# Minibinder design against a bacterial DUF86 domain-containing protein

Target sequence: MNPFASLDTDKLRNLIGHVTECILELKDIVNTGKEAFLKDRRQYAIAEHYFRRALEGILSAGTHIISRFPVKTKDYQEIIVTLGKLKIIPEDFAQRNKALASYRNRLVHVYWDVPAEELFDTISCHISDLEKFCEYFTKAAKGSFNHKTTAQRSIKK

Starting binder: NPEIEMLKSIIQGLYIMIGNLVKMKRKVKQEPDDSPEKQMTIKLLNMAIDFLEDIADEVIDELEEVEAQQ

Backbone model:
């Protein structure tokens, strides 16, 4: 069996677009400021919704990519680390962000609401990381799993 | 940095456009007849997706270069 059986790049493209839409909503929330966020319970609901959907989109994209390789991962917590081991994302980036899978699990638990200030700070801290996941996954959609195959650059014009 | 934010905005617009083109392609593929018009539409959508991805790849490279200068 070929472990690089064709990647469904259209599925990956759809997931990247979806995560990007979530990122734009989260940027709007962060740009209003922490004080405004803490005063408006509707902002909490919107932020929780889009942050959870962004994390789910990243994990779904990661699962799809990983399924093309002869590796076994049954656990969302392992998806980000495995993406690093496969060099889809840099390993130091994977290590810094491996807790995002656990954070998604916190967001779905009805018993353990994330405090509003913590949610805002976590979103603010991680927006650039979400953007980087989209960039790395875009390279994967082009079939550039190996950094060596993407190292060829034409002169910029 | 306004240059970084501009490049990010361009990339994100490209991602959304690509996703929308993929959705359009999926709808066209669901048509039951494999007419020449259907096949031409899919070919044109694939060409548009490839073109936008080439641009996105170039803009991502530029963003990485600008970020490295900070």
């Amino acid at each position: 069996m070929n472990p690089f059986a064709s990647l469904d790049t259209d599925k990956l493209r759809n997931l990247i677009g979806h995560v990007t839409e979530c990122i734009l909503e989260l940027k709007d929330i962060v740009n209003t400021g922490k004080e405004a966020f803490l005063k408006d319970r509707r902002q909490y609901a919107i932020a929780e919704h889009y942050f959870r959907r962004a994390l789910e989109g990243i994990l779904s994209a990661g699962t799809h990519i990983i399924s093309r390789f002869p590796v076994k991962t049954k656990d969302y917590q392992e998806i980000i680390v495995t993406l690093g081991k496969l060099k889809i994302i840099p390993e130091d980036f994977a290590q810094r962000n491996k807790a995002l899978a656990s954070y998604r699990n916190r967001l779905v638990h009805v018993y353990w609401d994330v405090p509003a200030e913590e949610l805002f700070d976590t979103i603010s801290c991680h927006i650039s990381d979400l953007e980087k996941f989209c960039e790395y996954f875009t390279k994967a959609a082009k079939g550039s799993f190996n950094h060596k195959t993407t190292a060829q650059r034409s002169i910029k014009k | 940095n306004p240059e970084i934010e501009m490049l990010k905005s361009i990339i994100q617009g490209l991602y959304i456009m690509i996703g929308n083109l993929v959705k359009m392609k999926r709808k066209v593929k669901q048509e039951p007849d494999d007419s020449p018009e259907k096949q031409m539409t899919i070919k044109l959508l694939n060409m548009a997706i490839d073109f936008l991805e080439d641009i996105a790849d170039e803009v991502i490279d530029e963003l990485e270069e600008v970020e490295a200068q900070q």

Every structure and outcome below reflects a prediction model's view of the interface, and none is a lab measurement.

## Binder helix 2 and the target's lysines

The first design changes Ile49 to Leu and Ile60 to Phe, both in helix 2, and is predicted to bind worse than the starting binder. Leu49 loses the isoleucine's contact with target Arg13. Phe60 still lies against target Glu135, Thr138 and Lys139 and adds Lys142, but the binder shifts. Helix 2 gains contacts, while binder Tyr15 in helix 1 loses its hold on target Cys134 and the Glu135 backbone. Either mutation could be responsible, and the starting binder remains the working design.

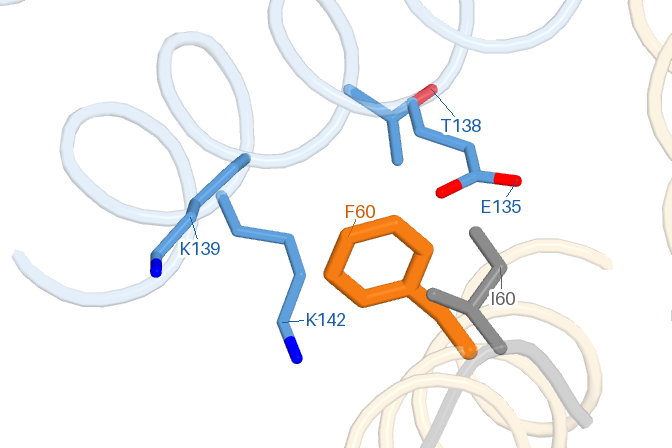
Ile60 to Phe beside target Glu135, Thr138, Lys139 and Lys142, with the old side chain gray, the new one orange and target residues blue. Here and below, any dashes link polar atoms that lie close in one sampled model; some don't hold up in repeat predictions, and the text doesn't count them.

Assuming the binder acquires Asp54 to Ile and Glu64 to Asn, the complex is expected to be less stable. Asn64 removes a negative charge near target Glu135 and hydrogen bonds to Lys132, which looks favorable. Ile54, however, gives up a salt bridge to target Lys142 and finds no lasting partner. The cost cannot be assigned to either mutation, and neither is kept.

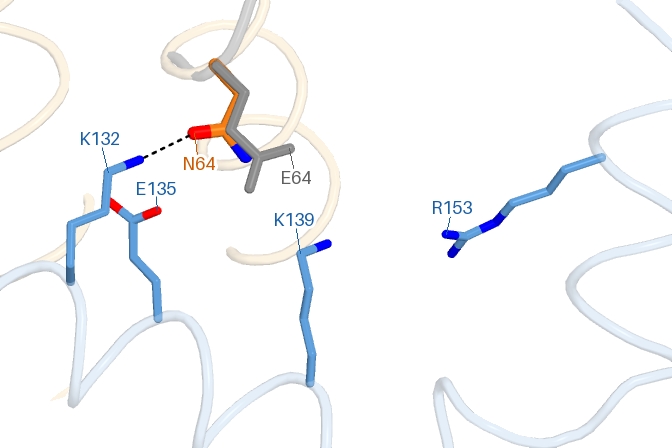
Glu64 to Asn, with target Lys132, Glu135, Lys139 and Arg153.

## The target's Thr20 and Lys139 regions

With Ile16 to Lys in helix 1, predicted affinity is lower than the working design's. Binder Ile16 rests on target Thr20 and Glu21, whereas the lysine touches Leu24 and forms no salt bridge with Glu21. A branched, nonpolar side chain probably covers this surface better than a flexible, charged one, and Ile16 stays.

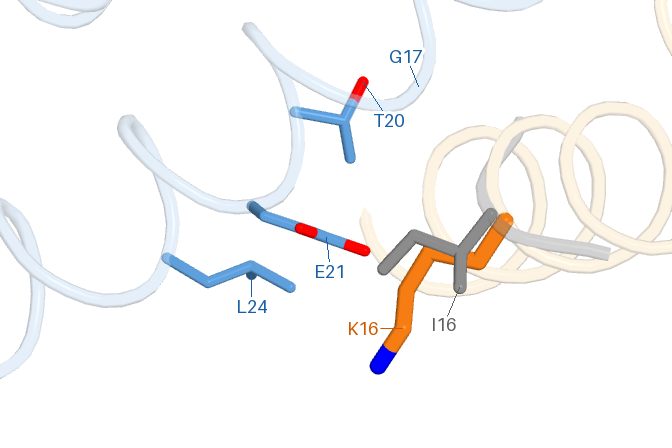
Ile16 to Lys, with target Gly17, Thr20, Glu21 and Leu24.

After Lys8 to Gln in helix 1 and Asp57 to Glu in helix 2, the modelled interface is plausibly as stable as before. Gln8 replaces a salt bridge to target Glu131 with a hydrogen bond. Glu57 loses the bridge to target Lys139 and only grazes Ser144, and binder Ile60 also leaves Lys139. Neither salt bridge appears essential here, but the working design is unchanged.

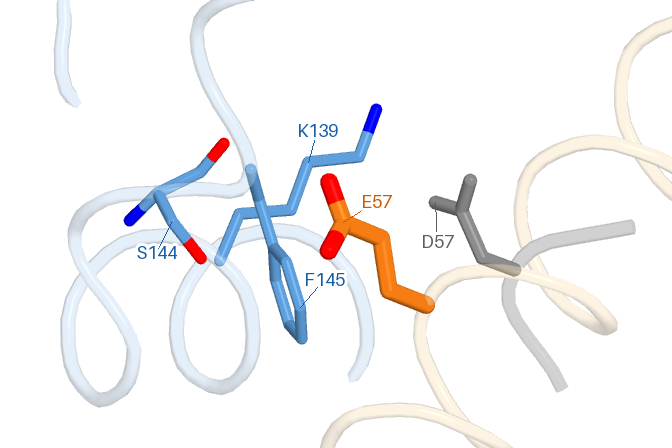
Asp57 to Glu, with target Lys139, Ser144 and Phe145.

Swap in Gln12 to Leu and Asp57 to Tyr, and the result is a stronger predicted binder. In helix 1, Leu12 keeps the contact with target Thr20 but drops a hydrogen bond to Glu131. Tyr57 trades the Lys139 salt bridge for packing against target Thr138 and Lys142, and binder Asp54 loses its bridge to Lys142. Added nonpolar contact may outweigh these polar losses, though each mutation's share is unknown. This becomes the working design.

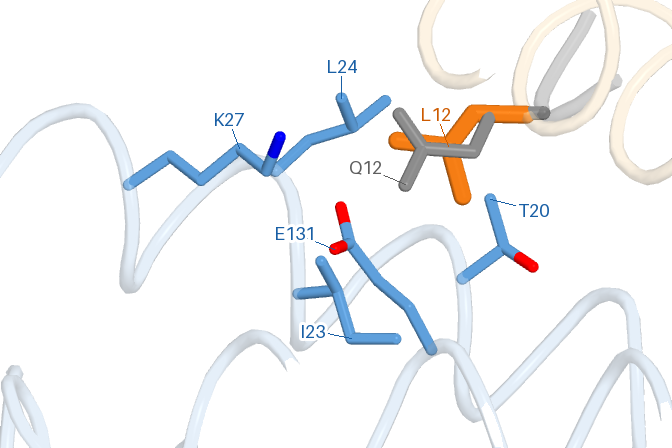
Gln12 to Leu, with target Thr20, Ile23, Leu24, Lys27 and Glu131.

## Target Asp10 and binder position 57

Here's the picture for Lys25 to Ser in helix 1: it is predicted to bind far worse. Lys25 forms a salt bridge with target Asp10, while serine is uncharged and too short to keep a steady contact. Neither removing a positive charge near target Arg13 nor a new bridge from binder Asp61 to target Arg153 compensates. The Asp10 pairing likely anchors this end of the helix, and Lys25 is retained.

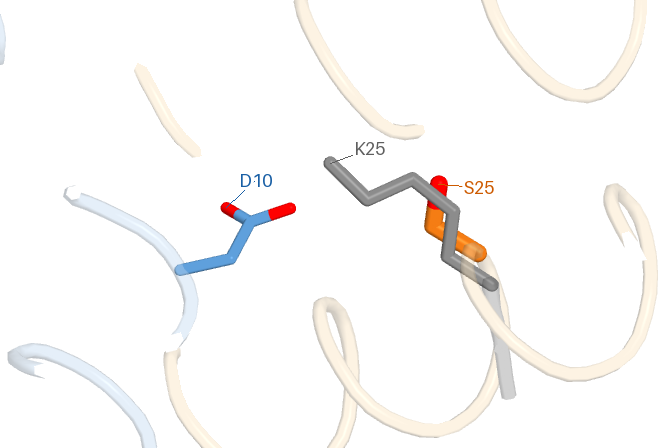
Lys25 to Ser, with target Asp10.

If the binder takes on Tyr57 to Lys, the computed complex is less stable. Lys57 still touches target Lys142 but loses Thr138, and the return of the bridge from binder Asp54 to Lys142 does not make up for it. The ring probably offers a broader packing surface, without adding positive charge beside the target's lysines. Tyr57 stays.

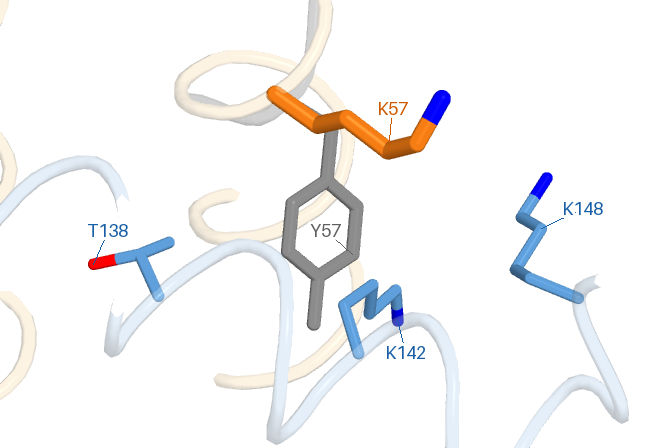
Tyr57 to Lys, with target Thr138, Lys142 and Lys148.

For Ile18 to Thr with Arg26 to Tyr, both in helix 1, predicted affinity is lower. Thr18 still meets target Arg13, with a smaller, more polar side chain. Tyr26 lies against target Asp10, where the arginine only brushed Asn14. Elsewhere binder Glu64 gains contact with target Lys139, while binder Asp61 loses its bridge to that lysine and Lys8 packs less against target Glu131. The cause is not isolated, and both mutations are dropped.

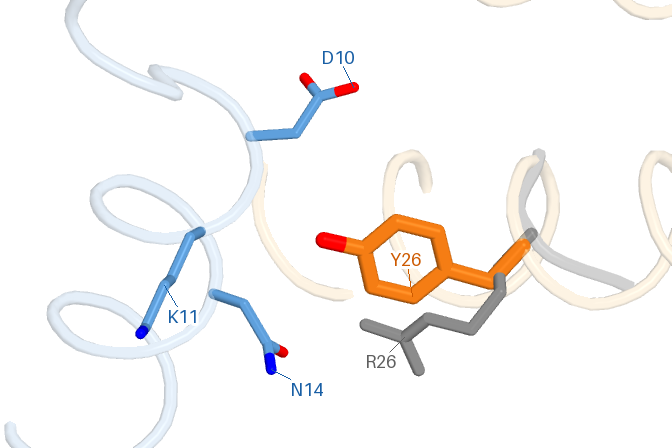
Arg26 to Tyr, with target Asp10, Lys11 and Asn14.

With Ile16 to Phe and Tyr57 to Arg, the modelled interface is plausibly far less stable. Phe16 keeps target Glu21 but loses Thr20. Arg57 lies along target Lys139 and Lys142, bringing like charges together at Lys142. Both changes echo the earlier lysine mutations at these positions, so both may contribute, despite a new bridge from binder Asp50 to target Arg13. Neither is carried forward.

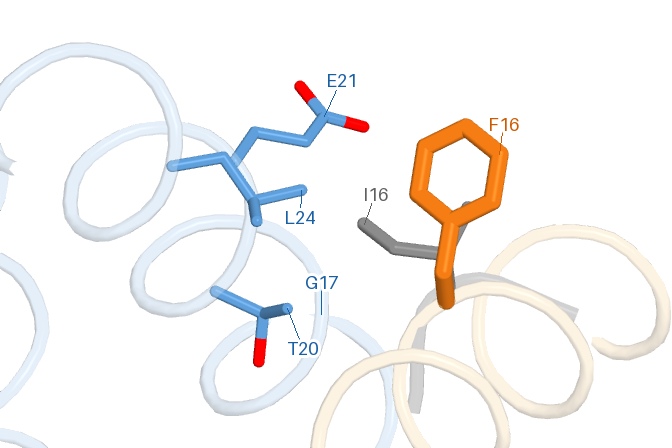
Ile16 to Phe, with target Gly17, Thr20, Glu21 and Leu24.

## The middle of binder helix 1

Put in Leu12 to Asp and the binder is predicted to be much weaker. Leu12 sits against target Thr20, but the aspartate design cannot be placed reliably, so its contacts are unknown. A negative charge near target Leu24 and Glu131 is probably less welcome than either leucine or the original neutral glutamine. Leu12 remains.

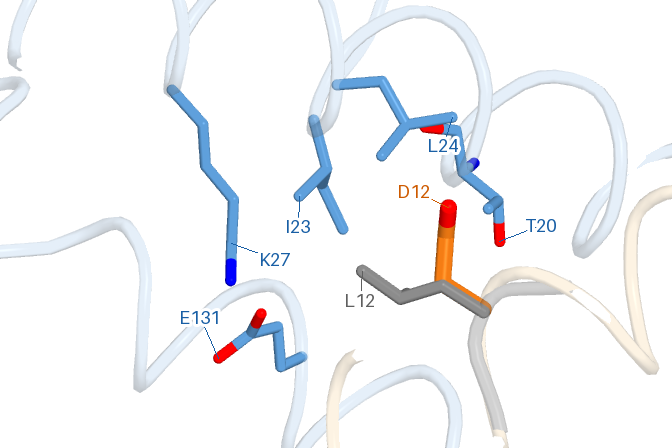
Leu12 to Asp, laid onto the working design's pose, with target Thr20, Ile23, Leu24, Lys27 and Glu131.

The Tyr15 to Leu design is predicted to bind better. Tyr15 packs against target Ile16, Thr20, Cys134 and Thr138 and hydrogen bonds to the backbone of Cys134 and Glu135. Leucine keeps only Ile16, Thr20 and Thr138, and binder Tyr57 also loses Thr138. However, binder Leu12 now reaches target Leu24 and Lys27, and binder Lys8 hydrogen bonds to target Ser128. The smaller side chain may let helix 1 settle more closely, and Leu15 joins the working design.

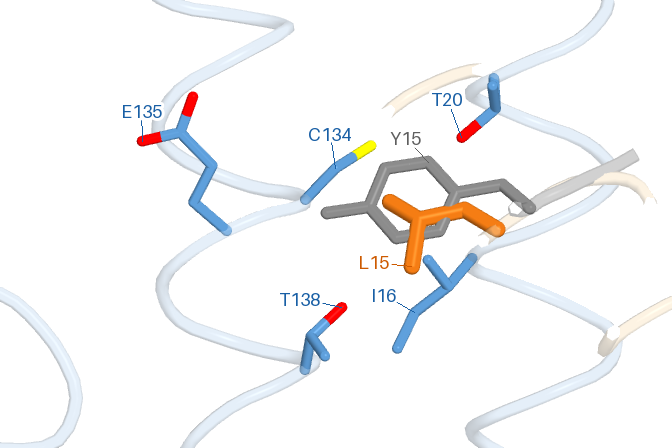
Tyr15 to Leu, with target Ile16, Thr20, Cys134, Glu135 and Thr138.

## Binder helix 2 along target Arg13, Lys142 and Lys132

Given Glu53 to His, the complex is expected to be more stable. Glu53 packs against target Arg13 and forms a salt bridge with it. Histidine keeps the packing, hydrogen bonds to Arg13 and the backbone of target Thr138, and also lies against Thr138, Ala141 and Lys142. Linking two target helices with one compact polar ring seems to outweigh the lost bridge, along with losses between binder Glu5 and target Lys27 and between binder Lys8 and target Ser128. His53 is carried forward.

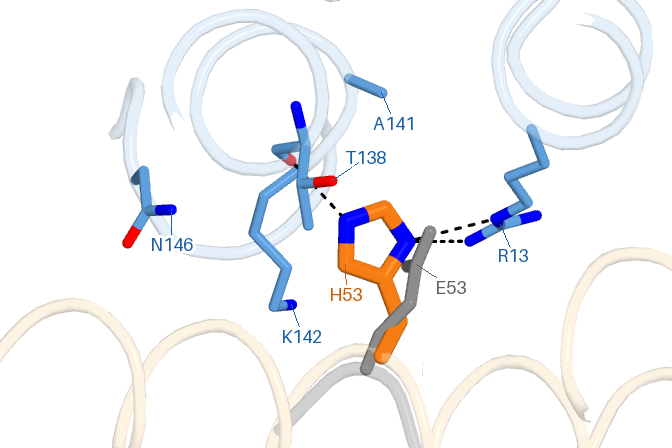
Glu53 to His, with target Arg13, Thr138, Ala141, Lys142 and Asn146.

Tyr57 to Asp gives a far lower predicted affinity than the working design. The tyrosine now lies across target Lys139 and Lys142, and with aspartate no dependable binding arrangement emerges. Since the starting binder has Asp57 paired with Lys139, the other mutations may have made the interface more reliant on the ring. Tyr57 is kept.

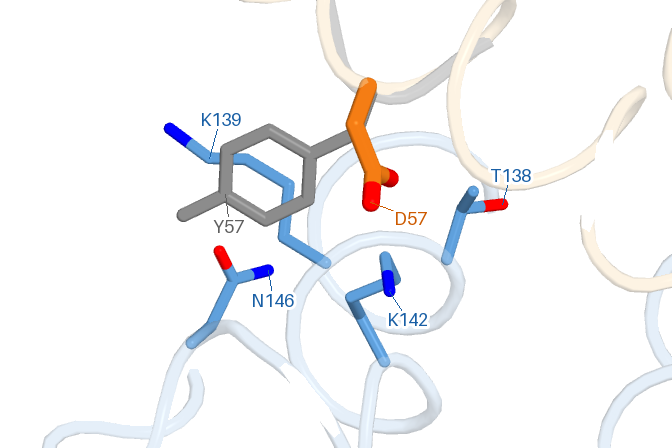
Tyr57 to Asp, laid onto the working design's pose, with target Thr138, Lys139, Lys142 and Asn146.

Following Asp54 to Glu, the computed interface is plausibly about as stable as before. Asp54 bridges to target Lys142 in the working design, while the longer glutamate holds no consistent contact. This bridge comes and goes between designs and probably contributes little. Asp54 stays.

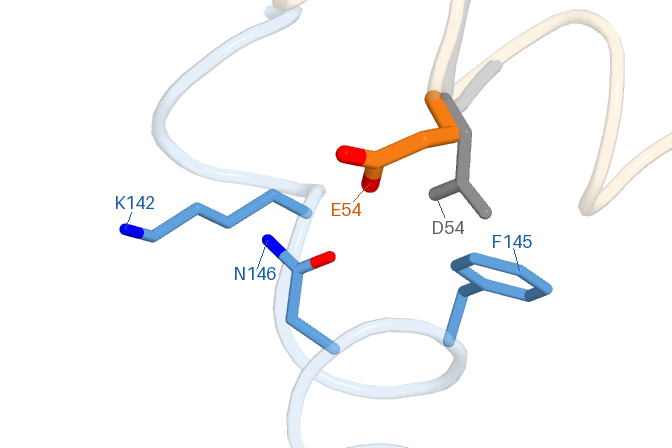
Asp54 to Glu, with target Lys142, Phe145 and Asn146.

Swap in Leu63 to Val and Glu67 to Lys, and the binder ends up far weaker in the prediction. Leu63 only skims target Glu135, while Glu67 forms a salt bridge with target Lys132. The new design has no trustworthy placement from which to read contacts. Charge reversal beside Lys132 is a likely cause, though valine, which suits helices less well than leucine, may contribute. Both mutations are discarded.

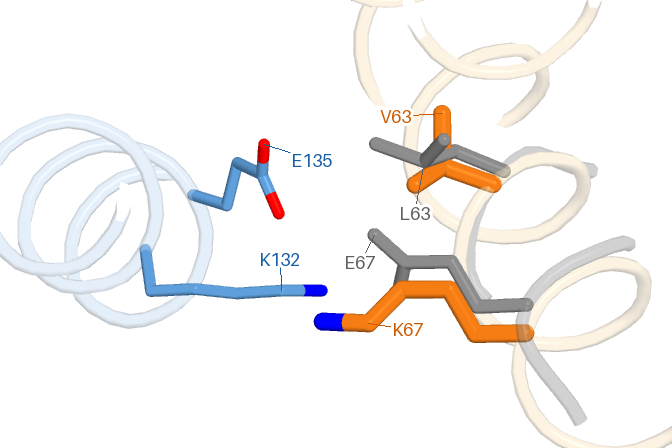
Leu63 to Val and Glu67 to Lys, laid onto the working design's pose, with target Lys132 and Glu135.

As for Asp50 to Asn, it is predicted to bind about the same. The salt bridge to target Arg13 becomes a hydrogen bond, which suggests that a neutral polar partner is enough here. The working design keeps Asp50.

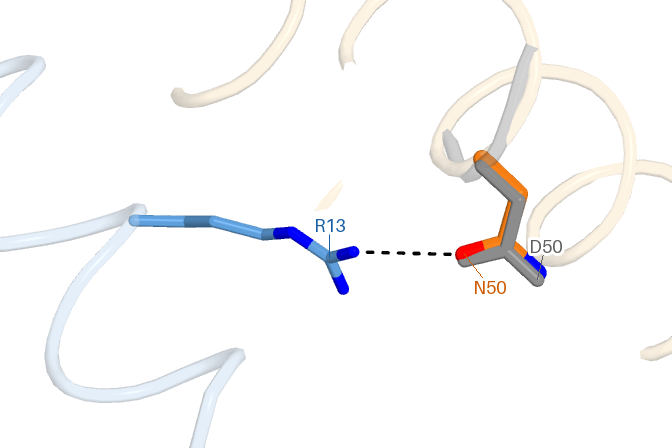
Asp50 to Asn, with target Arg13.

Assuming the binder acquires His53 to Tyr, the complex is predicted to be less stable. Tyrosine packs against the same target residues, Arg13, Thr138, Ala141 and Lys142, and keeps the hydrogen bond to the Thr138 backbone. It loses the hydrogen bond to Arg13, however, and binder Asp50 loses its bridge to that arginine. The larger ring probably disturbs the polar contacts around Arg13, so His53 stays.

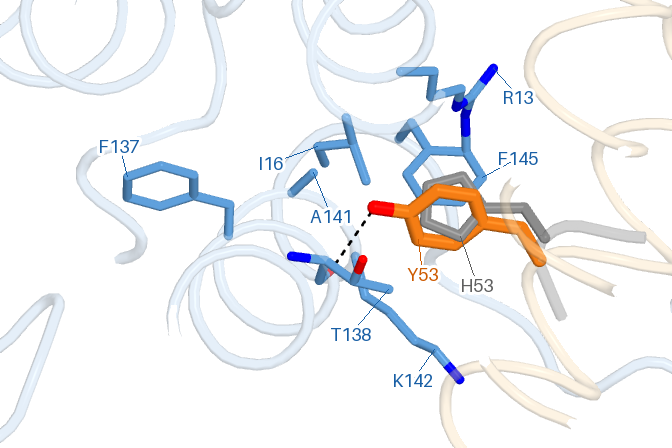
His53 to Tyr, with target Arg13, Ile16, Phe137, Thr138, Ala141, Lys142 and Phe145.

## The whole interface

The best design carries Gln12 to Leu, Tyr15 to Leu, Glu53 to His and Asp57 to Tyr. It is predicted to bind far better than the starting binder, and its interface is modelled with confidence.

Final binder: NPEIEMLKSIILGLLIMIGNLVKMKRKVKQEPDDSPEKQMTIKLLNMAIDFLHDIAYEVIDELEEVEAQQ

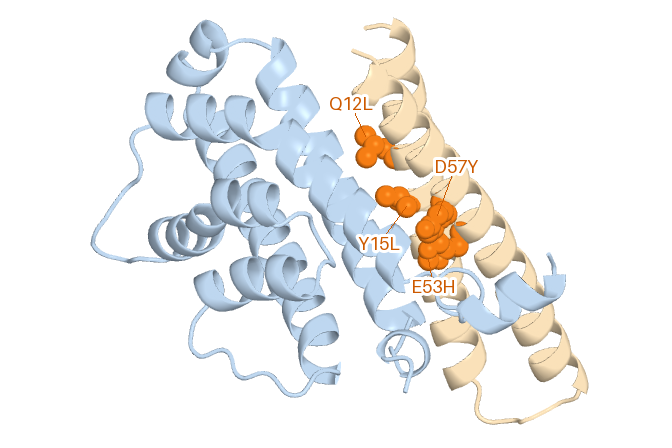
The final complex, with the target pale blue, the binder pale orange and side chains that differ from the start as orange spheres.

On helix 1, the predictions favor medium-sized aliphatic side chains around target Thr20. Binder Leu12 extends to target Leu24 and Lys27, Leu15 to target Ile16 and Thr138, and Ile16 to target Glu21 and Leu24. Charge is disfavored in the forms tried, Asp at 12 and Lys at 16, and leucine is preferred to tyrosine at 15.

On helix 2, they favor a compact ring at 53 that can hydrogen bond to both target Arg13 and the Thr138 backbone, with histidine ahead of glutamate and tyrosine. Position 57 is best served by tyrosine across target Lys139 and Lys142; lysine there, or a return to aspartate, weakens predicted binding. Binder Ile18, Ile49 and Ile60 supply further packing, though none is tested alone.

Among the salt bridges, the predictions most clearly favor keeping binder Lys25 against target Asp10, and probably binder Glu67 against target Lys132. Those from binder positions 8, 50 and 54 appear more tolerant of conservative changes. Avoid shortening Lys25 or placing positive charge against the target's lysines.